The site on this fungal lysozyme poses a problem of mixed chemistry. Exposed proline, valine and leucine side chains call for nonpolar cover, while glycine-rich loops offer little besides backbone, and both acidic and basic residues lie nearby. A binder has to shield the greasy patches without leaving polar groups buried and unpaired.

Target sequence: MRSSIFISAISFLPAALAAPMQISARDCVGPDVNPATIALIKEFEGFVPAPAPDPVGLPTVGYGHLCQSKNCGEVGFPFPLTEDTATQLLIQDVKAPQQTITLKTADGVHLNENQYGALVSWTFNVGPGNVATSSLLQRLNALEDVNTVLREELPQWKYGGGKVLPGLVRRRAAEVALGETASDVPALPVAC

Starting sequence, a helical minibinder of 90 residues: QRRPGPGDAAQDREDARRLFDRLPPEEKERLRRLAAEAADLEAKRRIARAYRQSVQSLSPAERRELLRSASPGEISARIRELFEEALRRQ

The two are predicted to dock like this:
């Protein structure tokens, strides 16, 4: 008497159920721009070694860094910045423009590092909203010839206040020249 | 054709500062308040960009003439129109 021992341990341990890791669009920053791109941005932004208000009172430092706080407390380098630490700050700041170009270009678009850098420099200057709605991106994503699109579209971004700005004309020309510089180093597409 | 250099960006920044300092006190306060009260960092960037573009729409010669001989009211009239247009088009 006493015959009830349940052994109903059907242990199906499924093979580890790690779904393929999904990288969210927010996490895909894209490749780092090359030194030629950084040099172009530095040329047109200029250097501010310590936190200072711009004319409208917004705290700025480095190469076009708009601070999140009055004392620029988010900046991970001591003040005054050196050329080197300001360059490192700029490398951090271009992550958002890099992500914009990376996520907004279709996977069929192939960009070398110079074409990519030209677009990142443009995005840094004009802002992600303007880039997202641009005919430039539309033509790239239609798989038009990349250098033709850069040469025809970048120069259109020369206006401020409804007027042609000579500084923007020069900046766009420098970005076209960068993008037209031949390179065998690929930048996009990347897996996102 | 001269390539832009670090000196050009520094000069544009200095001219923007000098012209701003010549604005009437109430206009300076208005622009600073607009920037400070902007909803987020991108909105603040749009305001700062609009002011820089208003100055950049003036040639270096025009900037020098304004700084040399214009009243604060004349500078304000010129900058305000350019600023409002630049802001509207962003």
């Amino acid at each position: 008497m006493r015959s009830s021992i349940f052994i109903s341990a059907i242990s199906f341990l499924p093979a580890a159920l790690a779904a393929p890791m999904q990288i969210s669009a927010r996490d895909c920053v894209g490749p780092d721009v090359n030194p030629a791109t950084i040099a172009l941005i530095k040329e047109f932004e200029g250097f501010v070694p310590a936190p200072a208000p711009d004319p409208v009172g917004l705290p700025t430092v480095g190469y076009g860094h708009l601070c999140q706080s009055k004392n620029c407390g988010e900046v991970g380098f001591p003040f005054p910045l050196t050329e080197d630490t300001a360059t490192q700050l700029l490398i951090q700041d271009v992550k958002a423009p890099q992500q914009t170009i990376t996520l907004k270009t279709a996977d069929g678009v192939h960009l070398n590092e110079n074409q990519y850098g030209a677009l990142v420099s443009w995005t840094f200057n004009v802002g992600p909203g303007n880039v997202a709605t641009s005919s430039l991106l539309q033509r790239l994503n239609a798989l038009e010839d990349v250098n033709t699109v850069l040469r025809e579209e970048l120069p259109q971004w020369k206006y401020g206040g409804g007027k042609v700005l000579p500084g923007l004309v020069r900046r766009r020309a420098a970005e076209v020249a960068l993008g037209e510089t031949a390179s065998d180093v690929p930048a996009l597409p990347v897996a996102c | 054709q001269r390539r832009p250099g670090p000196g050009d960006a520094a000069q544009d920044r200095e001219d923007a500062r000098r012209l701003f300092d010549r604005l009437p006190p109430e206009e300076k306060e208005r622009l600073r308040r607009l920037a400070a009260e902007a909803a987020d960092l991108e909105a603040k960037r749009r305001i700062a960009r609009a002011y820089r573009q208003s100055v950049q729409s003036l040639s270096p010669a025009e900037r020098r003439e304004l700084l040399r001989s214009a009243s604060p009211g004349e500078i304000s009239a010129r900058i305000r129109e350019l600023f409002e247009e630049a802001l509207r088009r962003q």

Every structure here is a prediction, and every binding outcome is computed from those models, with no measurement behind it. Each variant is compared with the parent sequence, meaning the best design up to that point.

## Variant 1

With Arg32Leu and Arg49Thr in the binder, predicted affinity decreases. In the parent sequence, Arg32 hydrogen-bonds to the backbone of target Pro55 and lies against Val56, while Arg49 bonds to the backbone of target Asn125. The variant has no reliable placement. Leucine cannot donate a side-chain hydrogen bond and threonine has little reach, so either mutation could be responsible.

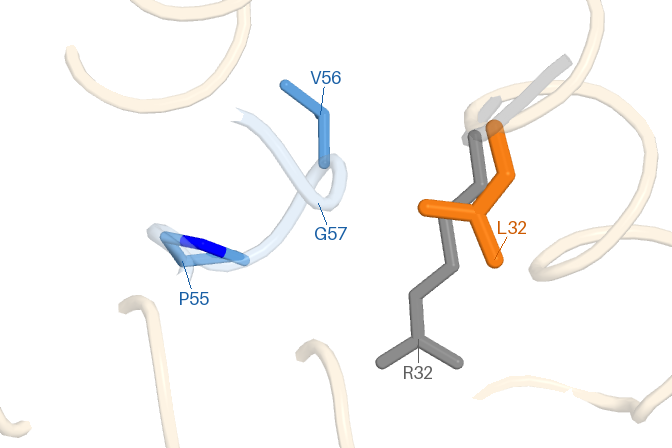
Arg32Leu, overlaid on the parent's pose near target Pro55, Val56 and Gly57, with the old side chain gray, the new one orange and target residues blue. Here and below, any dashes link polar atoms that lie close in one sampled model; the text goes by what most predictions agree on, which may be fewer bonds.

## Variant 2

The pair Arg13Lys and Glu42Val is inferior by the score. Binder Arg13, in helix 1, had bonded to the backbone of target Glu45 and touched Val48; Glu42, in helix 3, only grazed target Gly127 and Pro128. Lysine keeps the charge but lacks arginine's spread of donors, and valine removes an acid. The resulting pose is too uncertain to show which matters.

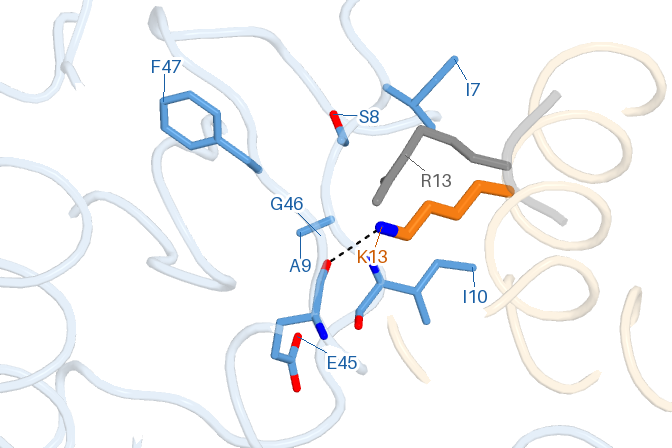
Arg13Lys, with target residues including Glu45, Gly46 and Phe47.

## Variant 3

Glu42Ala together with Lys44Arg lowers predicted affinity. Binder Lys44 had rested on target Leu58, presumably through its methylene chain, and the model now finds no dependable arrangement. The broader arginine tip may fit poorly there, or losing the acid at 42 may be the cost.

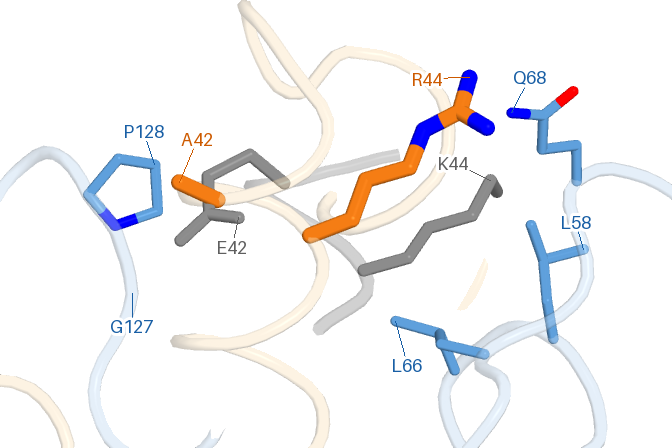
Lys44Arg and Glu42Ala, with target Leu58, Leu66, Gln68, Gly127 and Pro128.

## Variant 4

The single mutation Gln53Ala is inferior by the score. In the parent sequence, this helix 3 glutamine sits against target Gly160 and Leu165. Trimming it to a methyl group is enough to make the docking uncertain, which suggests that its length is needed to reach that loop.

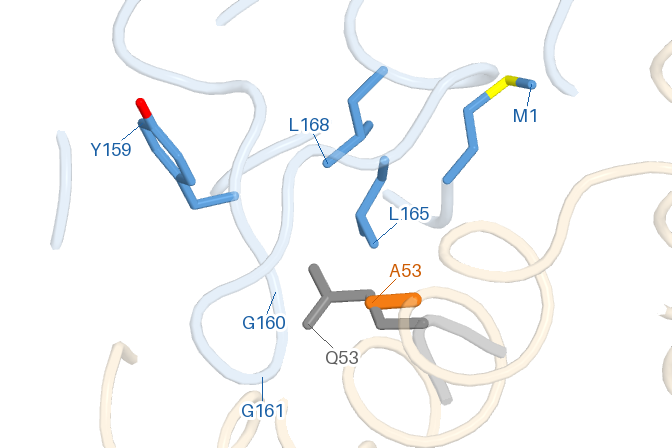
Gln53Ala, with target residues including Gly160, Gly161 and Leu165.

## Variant 5

Phe20Asp and Arg45Glu are introduced, and predicted affinity falls. Binder Phe20 had covered target Pro55 and Val56, and Arg45 had lain along target Leu66. No convincing complex forms in the model. Both mutations put a carboxylate where a nonpolar surface was being covered, a plausible penalty because charged groups resist giving up water.

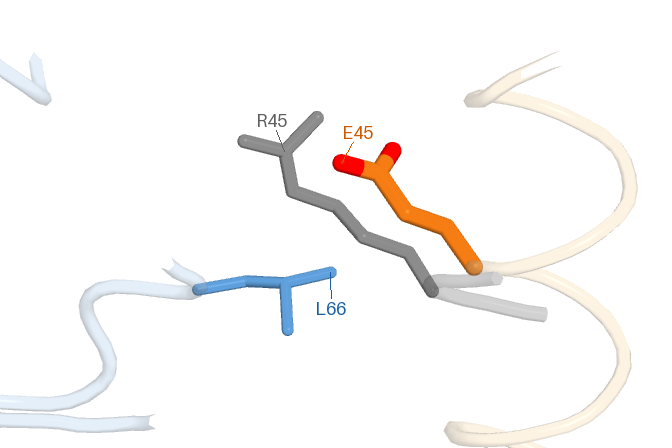
Arg45Glu, overlaid on the parent's pose beside target Leu66.

## Variant 6

With Ala86Gly and Gln90Phe, predicted affinity increases. The binder's terminal Gln90 had only brushed target Asn130, whereas Phe90 packs against it. Position 86, in helix 5, stays at the fringe of target Gly161, but binder Leu82 now contacts that glycine. The ring adds surface, and the smaller residue may let the helix settle closer, though their shares cannot be separated. Both mutations enter the parent sequence.

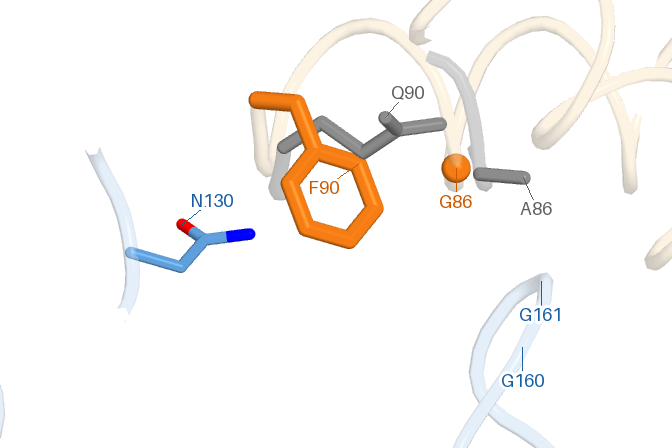
Gln90Phe and Ala86Gly, with target Asn130, Gly160 and Gly161.

## Variant 7

The combination of Arg45Val and Ala48Tyr is far inferior by the score. Binder Ala48 had been just within reach of target Asp54, Val56 and Leu58, and tyrosine may be too large for that gap. Valine may also be too short to replace Arg45 on target Leu66. Without a trustworthy pose, both explanations remain inferences.

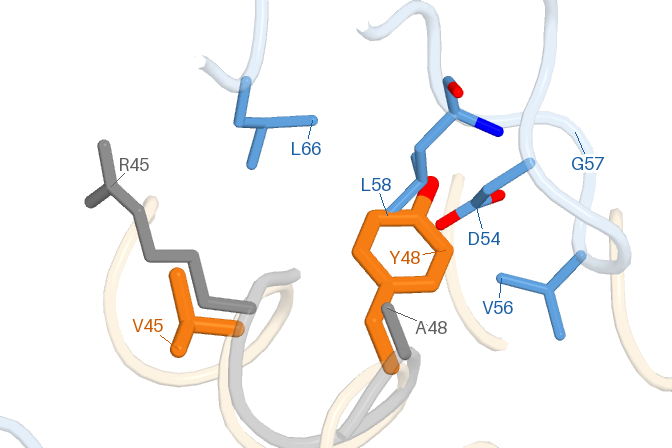
Ala48Tyr and Arg45Val, overlaid on the parent's pose near target Asp54, Val56, Leu58 and Leu66.

## Variant 8

Glu42Leu with Gln53Val sharply decreases predicted affinity. In the current parent sequence, Glu42 lies on target Pro128, and Gln53 still meets Gly160 and Leu165. The variant cannot be placed with confidence. Valine, like alanine, shortens position 53, consistent with a need for reach, although the loss of polarity at 42 could contribute.

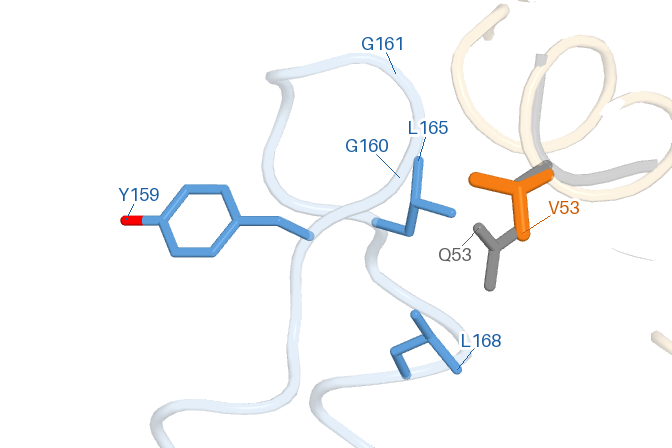
Gln53Val, overlaid on the parent's pose near target Gly160, Gly161 and Leu165.

## Variant 9

Ala9Arg and Arg13Met, both in helix 1, raise predicted affinity. Ala9 had no lasting contact, and Arg13 had drifted to the edge of target Glu45, Phe47 and Val48. Now Arg9 bonds to the Glu45 backbone and Met13 packs on target Pro55, as though the polar job has moved one turn along the helix.

Elsewhere, binder Glu85 meets target Gly162, Arg89 hydrogen-bonds to Tyr159, and Phe90 shifts from Asn130 to Val126. Binder Arg32 loses its hold on Pro55 and Val56, so the gain is the net result of a wider rearrangement. Both mutations are kept.

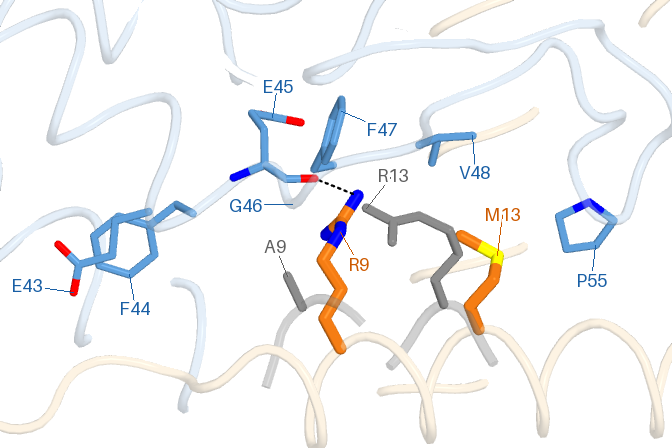
Ala9Arg and Arg13Met, with target residues including Glu45, Phe47, Val48 and Pro55.

## Variant 10

On its own, Lys44Asn causes a large decrease in predicted affinity. The binder lysine had leaned on target Leu58, and with asparagine the binding mode becomes unclear. A short amide offers less hydrocarbon and is less suited to a helix. The arginine-containing variant also fared poorly, so length alone may not be what this position needs.

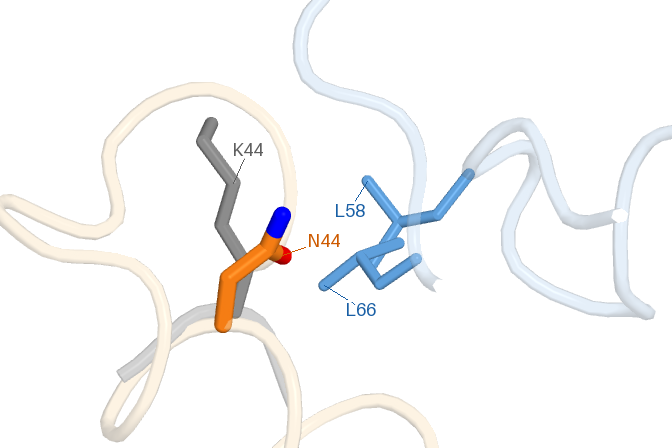
Lys44Asn, overlaid on the parent's pose near target Leu58 and Leu66.

## Variant 11

By the score, Arg2Glu with Ala35Gln is markedly inferior. Binder Ala35, in helix 2, had fitted against target Val56 and Leu58, while Arg2, in the N-terminal tail, skimmed target Arg170. An acid might be expected to suit that arginine, yet no stable placement emerges. Crowding by glutamine at 35 is a reasonable, untested explanation.

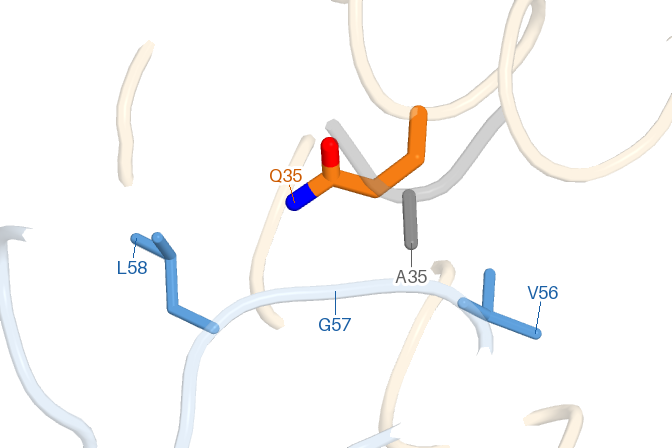
Ala35Gln, with target Val56, Gly57 and Leu58.

## Variant 12

Glu42Asp plus Ala48Val is superior by the score. Glu42 had simply rested on target Pro128; Asp42 contacts Gly127 and Pro128 and hydrogen-bonds to the backbone of Gly129. These residues begin a target helix, where free backbone NH groups typically welcome a carboxylate. That could also explain why the variants with valine, alanine or leucine at 42 fared poorly, though none isolates the position.

Val48 only grazes target Asp54 and Gly57. Binder Arg52 gains a salt bridge with Asp54, and Arg32 recovers its contacts. In exchange, binder Arg3 leaves target Glu43, Met13 leaves Pro55, and Arg17 loses a bond to the Pro53 backbone. The pair is carried forward.

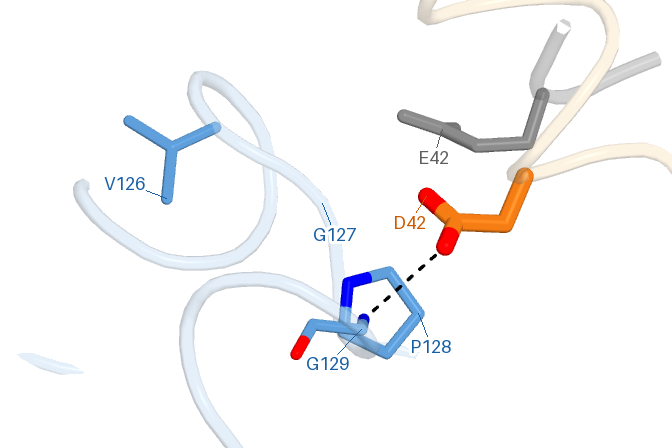
Glu42Asp, with target Val126, Gly127, Pro128 and Gly129.

## Variant 13

Predicted affinity increases with Pro4Ala alone. The tail proline had packed on target Arg170 and alanine hardly reaches it, so the local contact does not explain the gain. Farther away, binder Arg45 bonds to the backbone of target Gly64 and Phe90 adds contacts with Asn125 and Leu168, while Arg89 loses its bond to Tyr159. A more flexible tail may allow this reseating. The variant becomes the parent sequence.

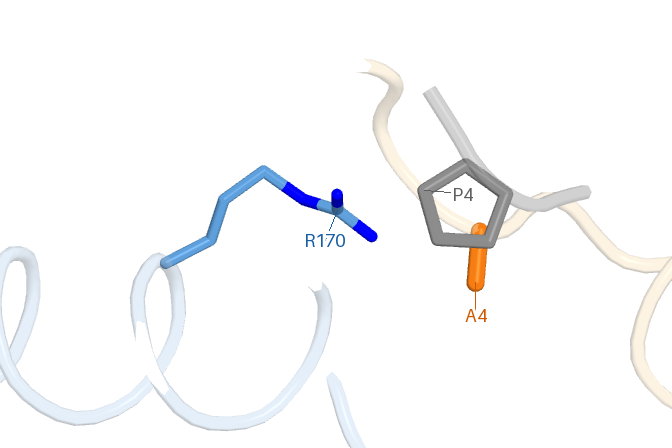
Pro4Ala, beside target Arg170.

## Variant 14

Arg32Ile with Gln56Arg brings a steep drop in predicted affinity and an unresolved pose. Like leucine, isoleucine cannot reproduce the bond from binder Arg32 to the target Pro55 backbone. Yet variant 9 improved without that bond, so its loss may not be the whole cause. Binder Gln56 was only marginally touching target Leu165, and arginine there adds bulk and charge.

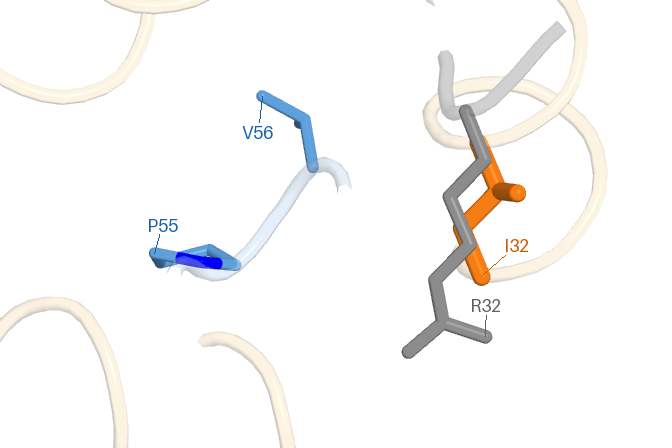
Arg32Ile, with target Pro55 and Val56.

## Variant 15

The variant carrying Tyr51Gln and Phe90Leu is inferior by a wide margin in the score. Binder Tyr51 had covered target Pro55 and Val56, and Phe90 had nestled among target Asn125, Val126, Trp157 and Leu168. With both rings gone, the model cannot settle on a complex. Broad aromatic faces probably suit these patches, but either loss could dominate.

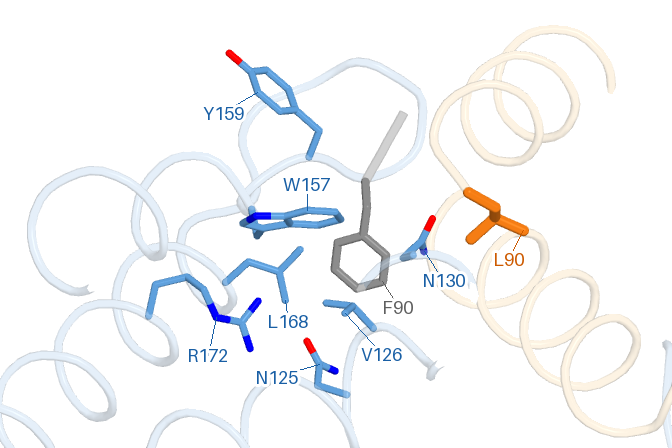
Phe90Leu, overlaid on the parent's pose near target residues including Asn125, Val126, Trp157 and Leu168.

## Variant 16

With Arg45Met and Ser57Gln, predicted affinity decreases greatly, and the placement is unreliable. Methionine could in principle cover target Leu66 as Arg45 does, but it cannot donate the bond to Gly64. Binder Ser57 had touched target Lys163 and hydrogen-bonded to it through backbone, a close approach that glutamine may obstruct.

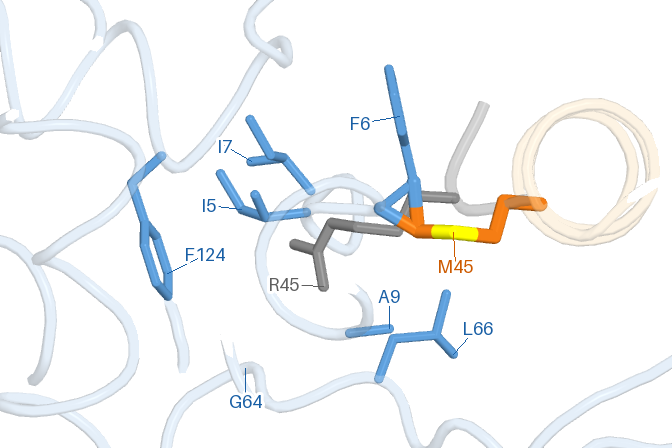
Arg45Met, with target residues including Gly64, Leu66 and Phe124.

## Variant 17

Ala35Ser and Arg49Glu together are inferior by the score. Ser35 still packs on target Val56, but Glu49 makes no steady contact, giving up the arginine's bond to the Asn125 backbone. Binder Asp42 also loses target Gly127 and Gly129, and Ser57 loses its bond to Lys163. The contacts point toward position 49, where a carboxylate cannot donate to a carbonyl, although the serine is not tested separately.

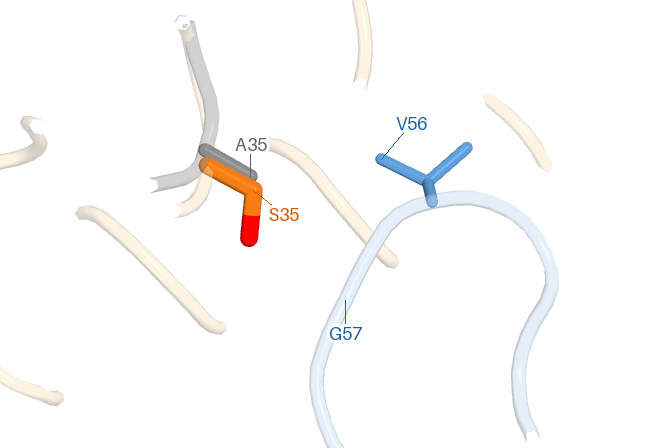
Ala35Ser, with target Val56 and Gly57.

## Variant 18

Arg45Gln with Arg78Val strongly decreases predicted affinity. Binder Arg78, in helix 5, sits near target Lys163, so removing it should ease repulsion, yet the variant has no credible pose. Glutamine may be too short to span target Leu66 and Gly64. Every replacement of Arg45 has accompanied a loss, always alongside another mutation.

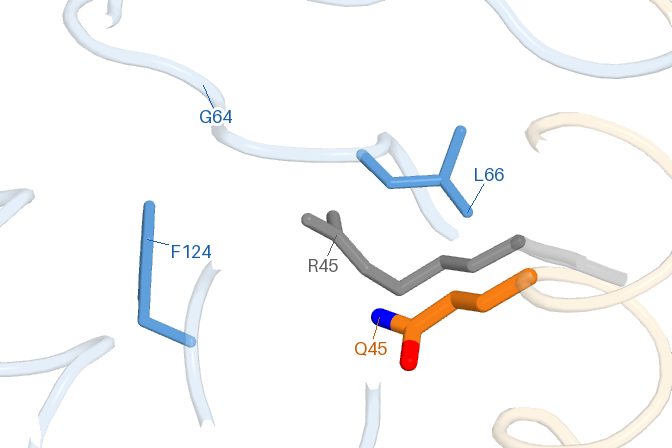
Arg45Gln, with target Gly64, Leu66 and Phe124.

## What the predictions favor

The best design is variant 13, which carries Pro4Ala, Ala9Arg, Arg13Met, Glu42Asp, Ala48Val, Ala86Gly and Gln90Phe. It is far superior to the start by the score, and its interface is predicted with confidence.

Final sequence: QRRAGPGDRAQDMEDARRLFDRLPPEEKERLRRLAAEAADLDAKRRIVRAYRQSVQSLSPAERRELLRSASPGEISARIRELFEEGLRRF

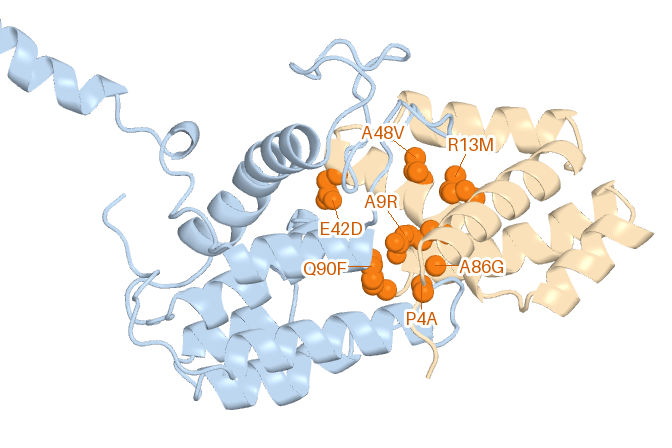
The whole final complex, with the target pale blue, the binder pale orange and side chains that differ from the start as orange spheres.

The predictions favor aromatic cover on two target patches: binder Phe20 and Tyr51 over Pro55 and Val56, and binder Phe90 among Val126, Trp157 and Leu168. They also favor long hydrogen-bond donors, with binder Arg32, Arg45 and Arg49 reaching the target backbone at Pro55, Gly64 and Asn125. Binder Asp42 supplies a short acceptor for target Gly129, and binder Arg52 and Arg3 pair with target Asp54 and Glu43.

The clearest evidence comes from single mutations, which support keeping Lys44 and Gln53 in the binder and choosing alanine over proline at 4. Paired mutations suggest, less firmly, keeping binder positions 35, 48 and 57 compact. The models disfavor variants that put acids over nonpolar patches, make position 42 nonpolar, strip away the interface rings, or replace the arginines at 32, 45 and 49.